# Designing a nanobody against a SPOUT methyltransferase

The target, a SPOUT methyltransferase from Peptostreptococcaceae (possibly one domain of it): MNITIYQKRINNELFKPLKTEYINRIKKYCNINIQNEIFSIQNKQYFIRISKKANTISSTDFADKISSILTSGYSNIVFLTGDIISSHDDFEISVTKLKTSYEMEIIMLLEQIYRAFKINNNEVYHK

The starting binder, a 113-residue nanobody: EVQLVESGGGVVQPGGSLRLSCVASRILTDGNQIAWYRQTPGNQRDWLATILGTGATKYADSVKGRFTVSRDNAKNTVYLQMNSLRPEDTALYYCRDNFYIYWGQGTLVTVSS

Folding the sequences together gives this model.
């Protein structure tokens, strides 16, 4: 399974070590990458928009969502953040009701992806 | 399991209107996001519109201004109001539950000149 996060370009180096840490944790479960532009159409992709227009969901529902995408025959989960344009979104969630910086939103998304894999593998993650 | 049943398809003349219904077999909640798609023979299903649990809506450029999606949670139903119909709107119309990734059986819309 592949996860791609499309994000706008970020010049703030303060967040880079934390992004790298969560990406490295997630790599134990799947291929993950961050891109700034949509370049190609890949095999069956599932698009999730991260926005404030949608409801939040629980971490367990998010884990269930990732599992359901896999069992429905998708090989790629694509998270669309910021104002990245796509032809359509398959699902849309907010990571928090609170206003946050864009960089913090990306970190929160990464942490929740990691937590979802821990939940789906029956592993403990509350530190 | 969730079952979705579309209805309201039929034959209509150009410029006409139809309202499609998508009825769910279980109660729709704020977590359910329902989308409408359409398909012509030999082609992939094209996304048309989505309604979120918050009530927020999104539309494909091809139908924006002509189609309106709405929901009635008390009836477990999502509607697609289609106005100013054109021959190119002729297709099999599906609804999908985006959370669980379930499809309905489809309802046929024919716009004949």
């Amino acid at each position: 399974m592949n996860i791609t996060i499309y994000q706008k370009r970020i010049n703030n180096e303060l967040f880079k070590p934390l992004k790298t840490e969560y990406i490295n944790r997630i790599k134990k479960y799947c291929n993950i990458n961050i891109q700034n532009e949509i370049f190609s159409i890949q095999n069956k992709q599932y698009f999730i928009r991260i926005s404030k227009k949608a409801n939040t969901i629980s971490s367990t529902d998010f884990a269930d969502k990732i599992s359901s995408i896999l069992t429905s025959g998708y090989s790629n989960i694509v998270f669309l953040t910021g104002d990245i344009i796509s032809s359509h979104d398959d699902f849309e969630i907010s990571v928090t009701k609170l206003k946050t910086s864009y960089e913090m939103e990306i970190i929160m998304l990464l942490e929740q992806i990691y937590r979802a894999f821990k939940i789906n593998n029956n592993e403990v993650y509350h530190k | 399991e969730v079952q979705l049943v579309e209805s309201g398809g039929g034959v209509v003349q150009p410029g006409g209107s139809l309202r499609l219904s998508c009825v769910a077999s279980r109660i729709l909640t704020d977590g359910n996001q329902i989308a409408w798609y359409r398909q012509t023979p030999g082609n992939q299903r094209d996304w048309l519109a989505t309604i979120l649990g918050t009530g927020a809506t999104k539309y494909a450029d091809s139908v924006k201004g002509r189609f309106t999606v709405s929901r009635d949670n008390a009836k477990n139903t999502v509607y697609l109001q289609m106005n100013s119909l054109r021959p190119e709107d002729t297709a099999l119309y599906y609804c999908r539950d985006n959370f669980y990734i379930y499809w309905g059986q489809g309802t046929l819309v024919t716009v004949s000149s």

At the outset, the nanobody's CDR1 and CDR2 meet a target loop at K53 to N55 and a strand at F91 and E92, beside an acidic pair, D89 and D90. CDR3 reaches the target's Y46 and its helical K65, among other residues. Numbering runs sequentially along each chain and follows no antibody scheme.

The structures here are computed, as are the binding outcomes drawn from them; nothing is measured. Each design is built on and compared with the best so far, called the working design.

## G31→Q

Is G31→Q in CDR1 predicted to strengthen or weaken binding?

Prediction: Strengthen it. Glycine only grazes the target's F91, while glutamine reaches a helix and hydrogen bonds to target D61. Adding a polar partner for that carboxylate probably explains the gain. Q31 joins the working design.

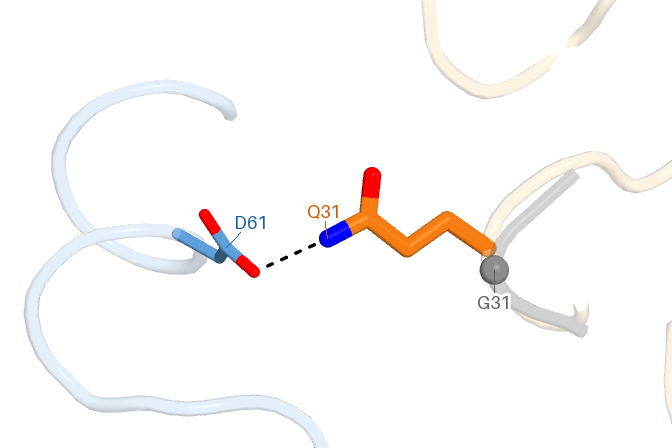
G31→Q beside target D61, with the old side chain gray, the new one orange and target residues blue. Here and below, any dashes link polar atoms that lie close in one sampled model; the text follows the consensus of the predictions, so the two can differ.

## L52→F

Does L52→F in CDR2 help or hurt?

Prediction: It hurts. Leucine rests against target A54 and E92, but phenylalanine keeps only E92. The binder's Q33 also loses its packing on E92, and its T54 loses a hydrogen bond to the target's K53 backbone. The ring may be too bulky to fit without disturbing its neighbors, so L52 stays.

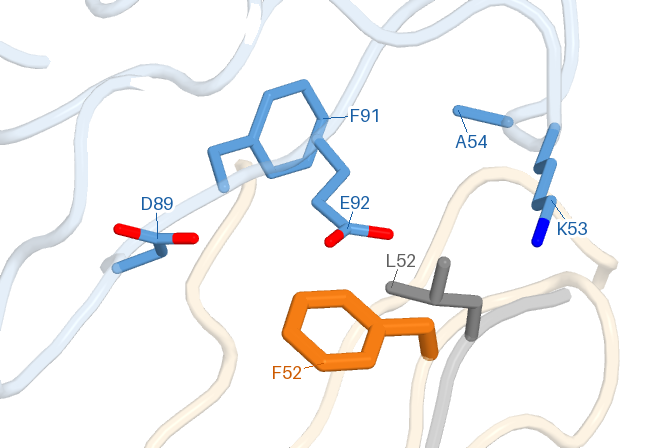
L52→F with target K53, A54 and E92.

## T54→V

Does T54→V in CDR2 raise, lower or preserve predicted binding?

Prediction: Lowers it. Threonine hydrogen bonds to the target's K53 backbone and nestles against A54 and N55. Valine has nearly the same shape but no hydroxyl, and it merely brushes K53 and N55. The hydroxyl likely helps hold CDR2 against this loop, and T54 is kept.

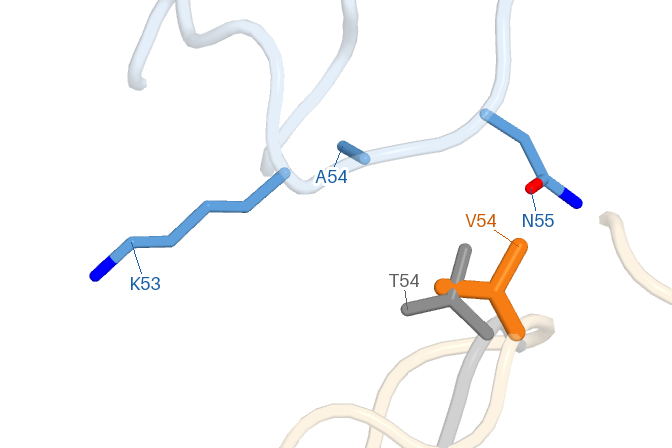
T54→V with target K53, A54 and N55.

## I101→D

Should we expect stronger or weaker binding from I101→D in CDR3?

Prediction: Much stronger. Isoleucine makes nonpolar contact with target Y46, I69 and S72. Aspartate still lies against Y46, but also hydrogen bonds to it and forms a salt bridge with target K65.

Nearby, the binder's R96 trades its salt bridge with target D90 for hydrogen bonds to Y46 and the D90 backbone. This polar network appears to be worth more than the hydrophobic contact it replaces. The working design now carries Q31 and D101.

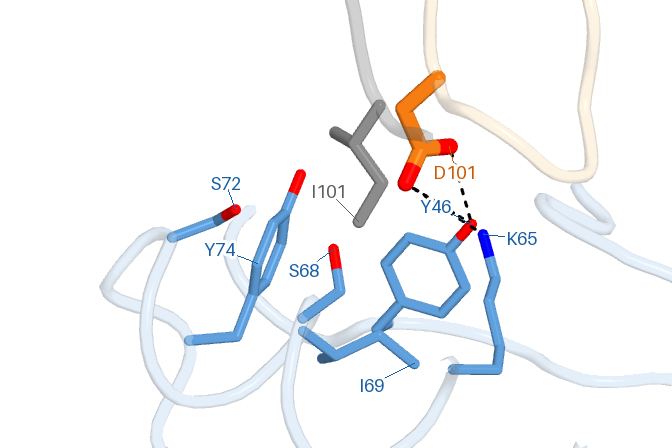
I101→D with target Y46, K65, I69 and S72.

## F99→I

Is F99→I in CDR3 a help or a hindrance?

Prediction: A major hindrance. Phenylalanine lies against target D61, K65 and F91, and its backbone hydrogen bonds to K65. With isoleucine, no reliable bound structure emerges, so there are no new contacts to inspect. A broad aromatic face may be needed to span those residues. F99 remains.

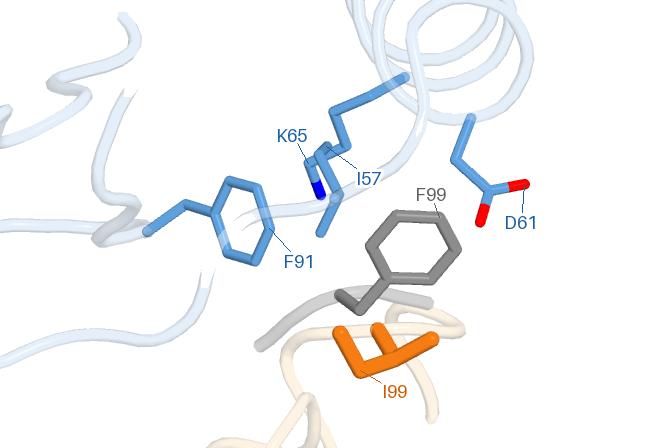
F99→I laid onto the earlier design's pose, with target D61, K65 and F91.

## R96→S + F99→L

Is predicted binding raised, lowered or preserved by R96→S + F99→L in CDR3?

Prediction: Lowered sharply. The variant has no convincing placement on the target. Serine lacks the reach that lets arginine bond to target Y46 and D90, and leucine lacks the ring that meets target F91. Either loss could be responsible, and neither substitution is kept.

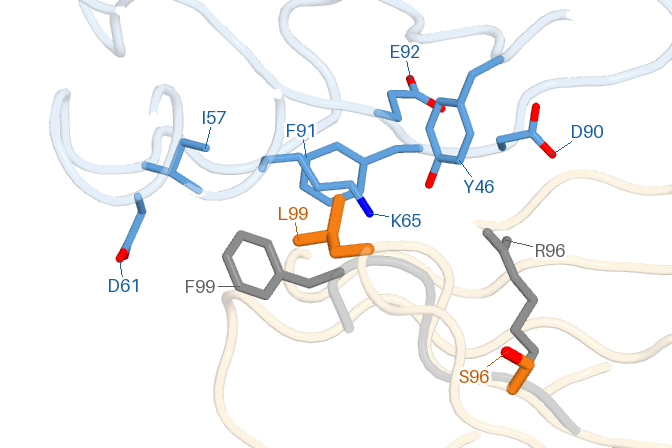
R96→S + F99→L laid onto the earlier design's pose, with target Y46, K65, D90 and F91.

## R96→Y

Would R96→Y strengthen or weaken the modelled binding?

Prediction: Weaken it greatly, leaving the binding position uncertain. Tyrosine is large and can hydrogen bond, but it is rigid, neutral and has a single hydroxyl. It probably cannot link target Y46 and the D90 backbone as arginine's several donors do. R96 stays.

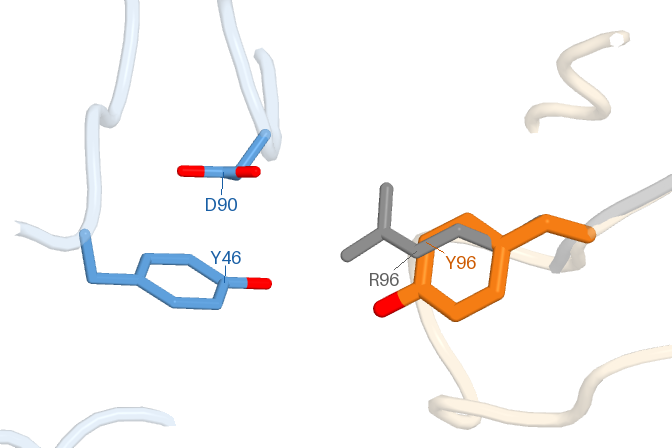
R96→Y laid onto the earlier design's pose, with target Y46 and D90.

## N98→F + F99→G

Do N98→F + F99→G in CDR3 help or hurt?

Prediction: They hurt badly, and no dependable complex is found. In the working design, N98 sits against target D90 and F91, and both N98 and F99 bond to target K65 through their backbones. Moving the ring one position along evidently does not replace that arrangement, though the two substitutions' effects cannot be separated. Both are dropped.

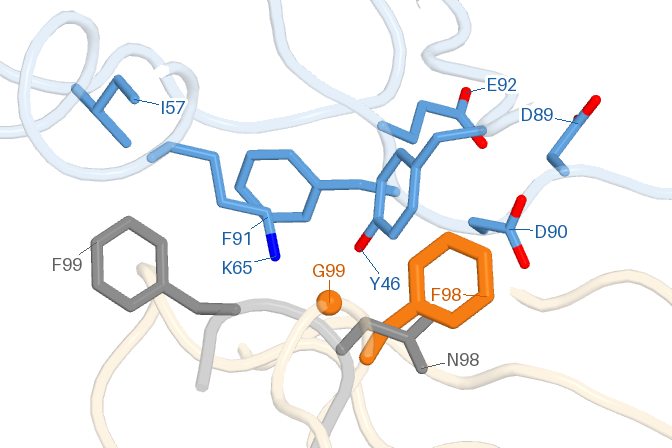
N98→F + F99→G laid onto the earlier design's pose, with target K65, D90 and F91.

## R96→P

Will R96→P raise, lower or preserve the expected binding?

Prediction: Lower it steeply, again without a trustworthy pose. Proline has no donor to offer target Y46 or D90, and its ring may also distort the base of CDR3. The working design keeps arginine.

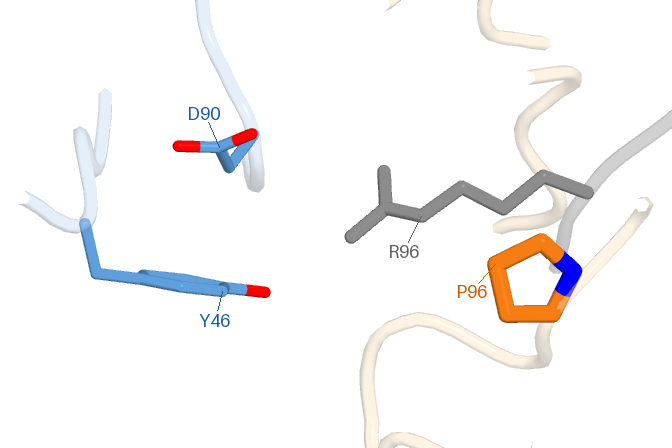
R96→P with target Y46 and D90.

## D30→S + D101→I

Is binding predicted to be stronger or weaker with D30→S in CDR1 + D101→I in CDR3?

Prediction: Far weaker. Serine retains position 30's backbone hydrogen bond to target N55. Isoleucine returns to target Y46, I69 and S72, giving up the hydrogen bond to Y46 and the salt bridge with K65. The binder's R96 also reverts to its salt bridge with target D90.

Since I101→D alone gave a large predicted gain, its reversal is the likely cause, although serine's share is unknown. D30 and D101 stay.

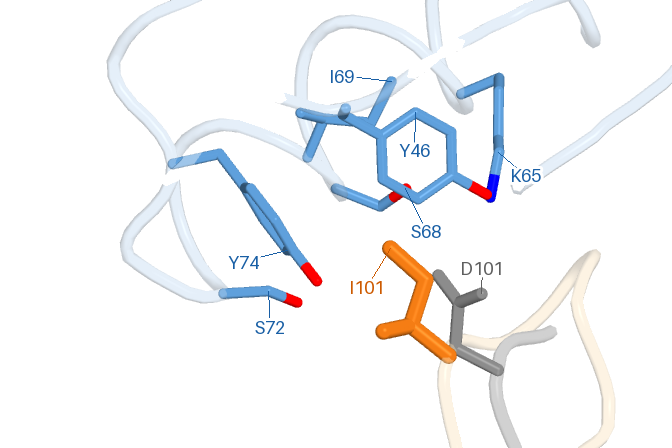
D101→I, one of the two substitutions, with target Y46, K65, I69 and S72.

## R96→H

Does R96→H help binding or hurt it?

Prediction: It hurts a great deal. Histidine makes no lasting contact with the target, so arginine's bonds to Y46 and D90 are gone. The binder's D101 also lets go of target Y46, and its N98 leaves target F91. Arginine seems to organize the CDR3 contacts around it, which shorter histidine cannot do. R96 is retained.

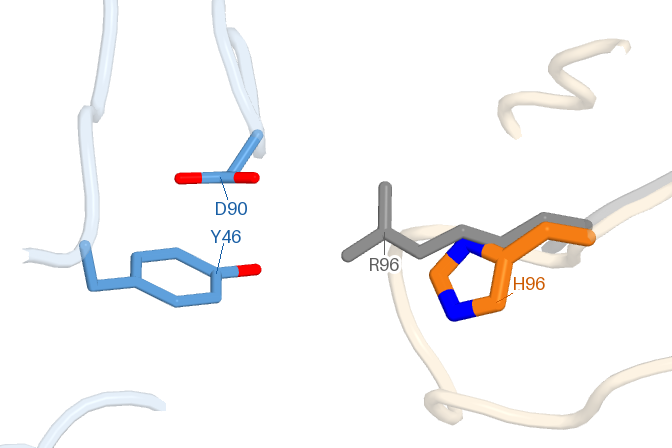
R96→H with target Y46 and D90.

## N98→L

Does modelled binding rise, fall or hold with N98→L?

Prediction: It falls a long way. Leucine keeps the backbone bond to target K65, adds one to Y46 and still touches D90, though no longer F91. However, the binder's R96 and D101 both lose their hydrogen bonds to Y46, and R96 switches back to a salt bridge with D90. Asparagine's small, neutral amide may suit this polar network better than a hydrocarbon does. N98 stays.

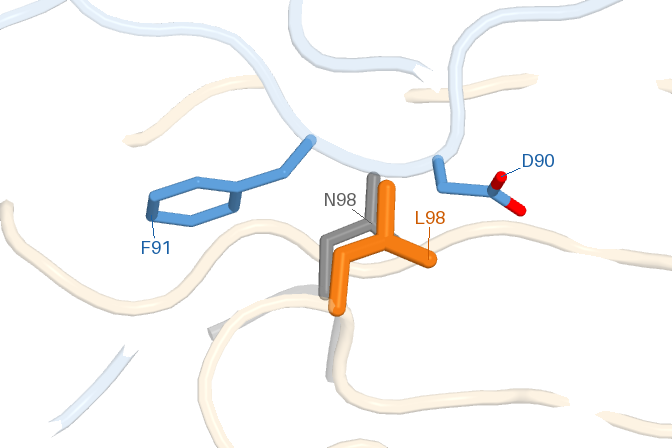
N98→L with target D90 and F91.

## T54→N

Is T54→N expected to strengthen or weaken binding?

Prediction: Weaken it substantially. Asparagine keeps the hydrogen bond to the target's K53 backbone and adds one to N55, but loses the packing on A54. Farther away, the binder's R96 loses its bond to target Y46.

These contacts do not fully explain so large a drop. Taken with the valine result, they suggest that threonine's compact shape and hydroxyl both matter. T54 remains.

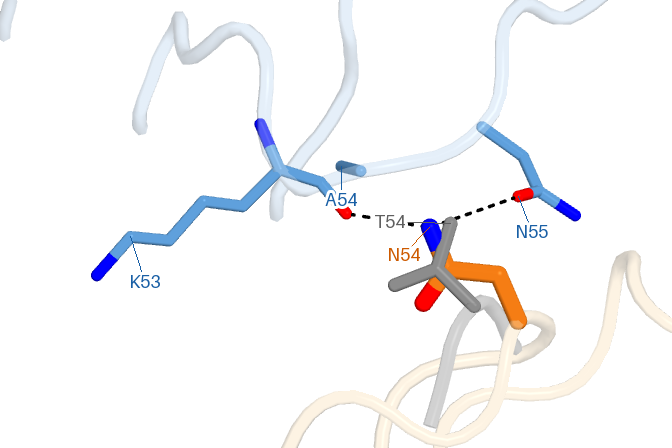
T54→N with target K53, A54 and N55.

## N98→D

Will N98→D help or hurt?

Prediction: It will hurt severely, with no credible bound arrangement. Aspartate is about the size of asparagine, but it would place a negative charge against target D90, so repulsion is a plausible cause. The same substitute that suits binder position 101, near a lysine, fares poorly here. N98 is kept.

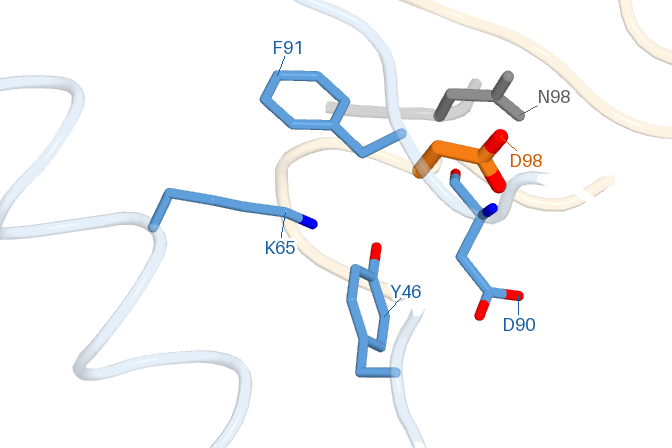
N98→D with target Y46, K65, D90 and F91.

## D30→L

Does D30→L raise, lower or preserve predicted binding?

Prediction: Preserves it, more or less. Aspartate bonds to target N55 only through its backbone, and leucine makes just a glancing contact there. The binder's T54 gains a backbone bond to N55, perhaps compensating, while its N98 slips off target F91. The aspartate side chain seems to contribute little, but with no clear gain the working design is unchanged.

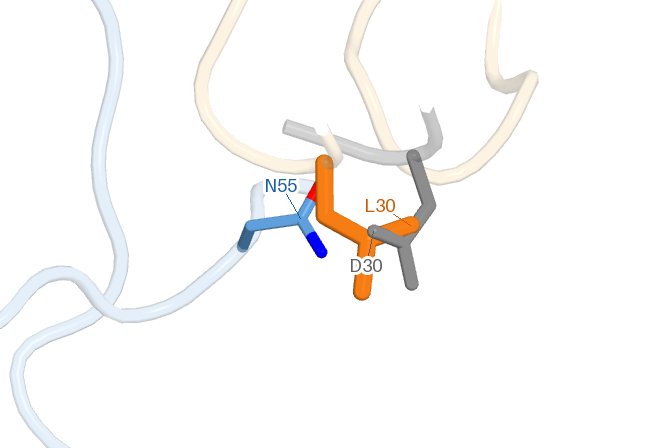
D30→L with target N55.

## L52→E

Is L52→E predicted to make binding stronger or weaker?

Prediction: Much weaker. Leucine fits against target K53, A54 and E92. Glutamate touches A54 and N55 but brings its negative charge close to E92, and the binder's T54 loses its hold on target K53 and A54. Charge repulsion probably displaces CDR2, so L52 stays.

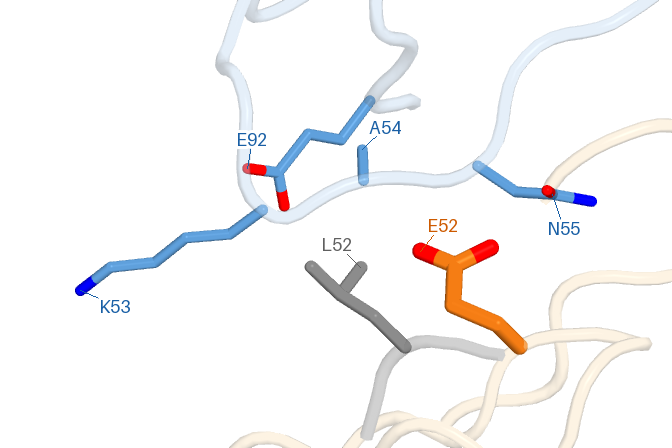
L52→E with target K53, A54, N55 and E92.

## L28→F + D30→K

Do L28→F + D30→K in CDR1 help or hurt?

Prediction: They help. Position 28 has no persistent target contact as either leucine or phenylalanine. At position 30, the backbone bond to target N55 gives way to a lysine that lies against target D61 and forms a salt bridge with it. The binder's Q31 gains packing on target I57 and F91, while its N98 loses packing on D90 and F91.

The salt bridge is an appealing explanation, but neither substitution is tested alone, so the credit belongs to the pair. Both enter the working design.

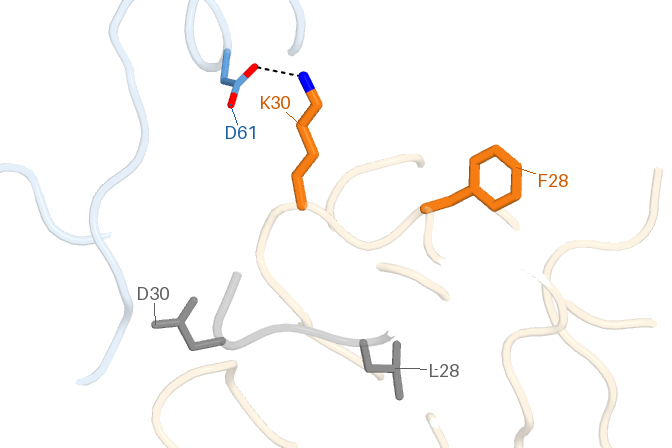
L28→F + D30→K with target D61, the old binder laid onto the new pose.

## The final design

The best design overall carries L28→F + D30→K + G31→Q + I101→D. Its interface is modelled with confidence, and it is predicted to bind far better than the starting nanobody.

Its sequence: EVQLVESGGGVVQPGGSLRLSCVASRIFTKQNQIAWYRQTPGNQRDWLATILGTGATKYADSVKGRFTVSRDNAKNTVYLQMNSLRPEDTALYYCRDNFYDYWGQGTLVTVSS

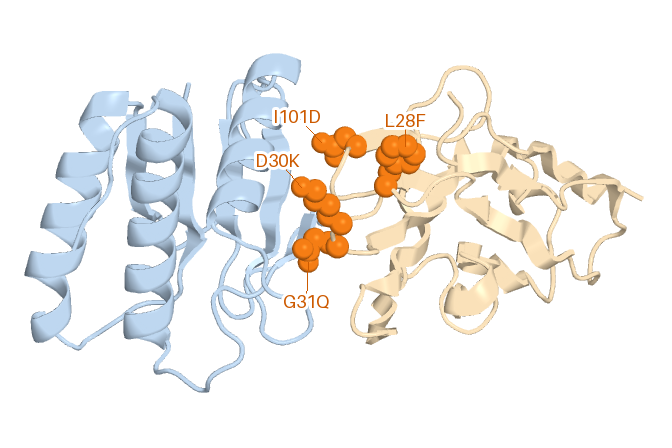
The final complex, with the target pale blue, the binder pale orange and side chains that differ from the start as orange spheres.

## What this target wants from a binder

The predictions favor a precise polar network in CDR3. Binder position 101 does best with an acid that pairs with target K65 and hydrogen bonds to Y46. Position 96 favors arginine, with the reach and donors to link target Y46 and the D90 backbone. Position 98 favors small, neutral asparagine, and position 99 an aromatic ring against target D61 and F91.

In CDR2, the predictions favor a medium-sized nonpolar side chain at position 52 and threonine at 54, fitted against the target's K53 to N55 loop. CDR1 appears more adaptable. Glutamine at 31 ends up bonded to the target's T56 backbone, and lysine at 30, introduced with F28, pairs with target D61. The binder's Q33, W47 and K58 also contact the target, at F91 and E92, H88, and D89 and E92 respectively, but are never varied.

The predictions argue against acids beside target D90 or E92, a bulky ring at binder position 52, and replacing R96 or F99. They also disfavor swapping the polar side chains at 54, 98 or 101 for hydrophobic ones, even of similar size.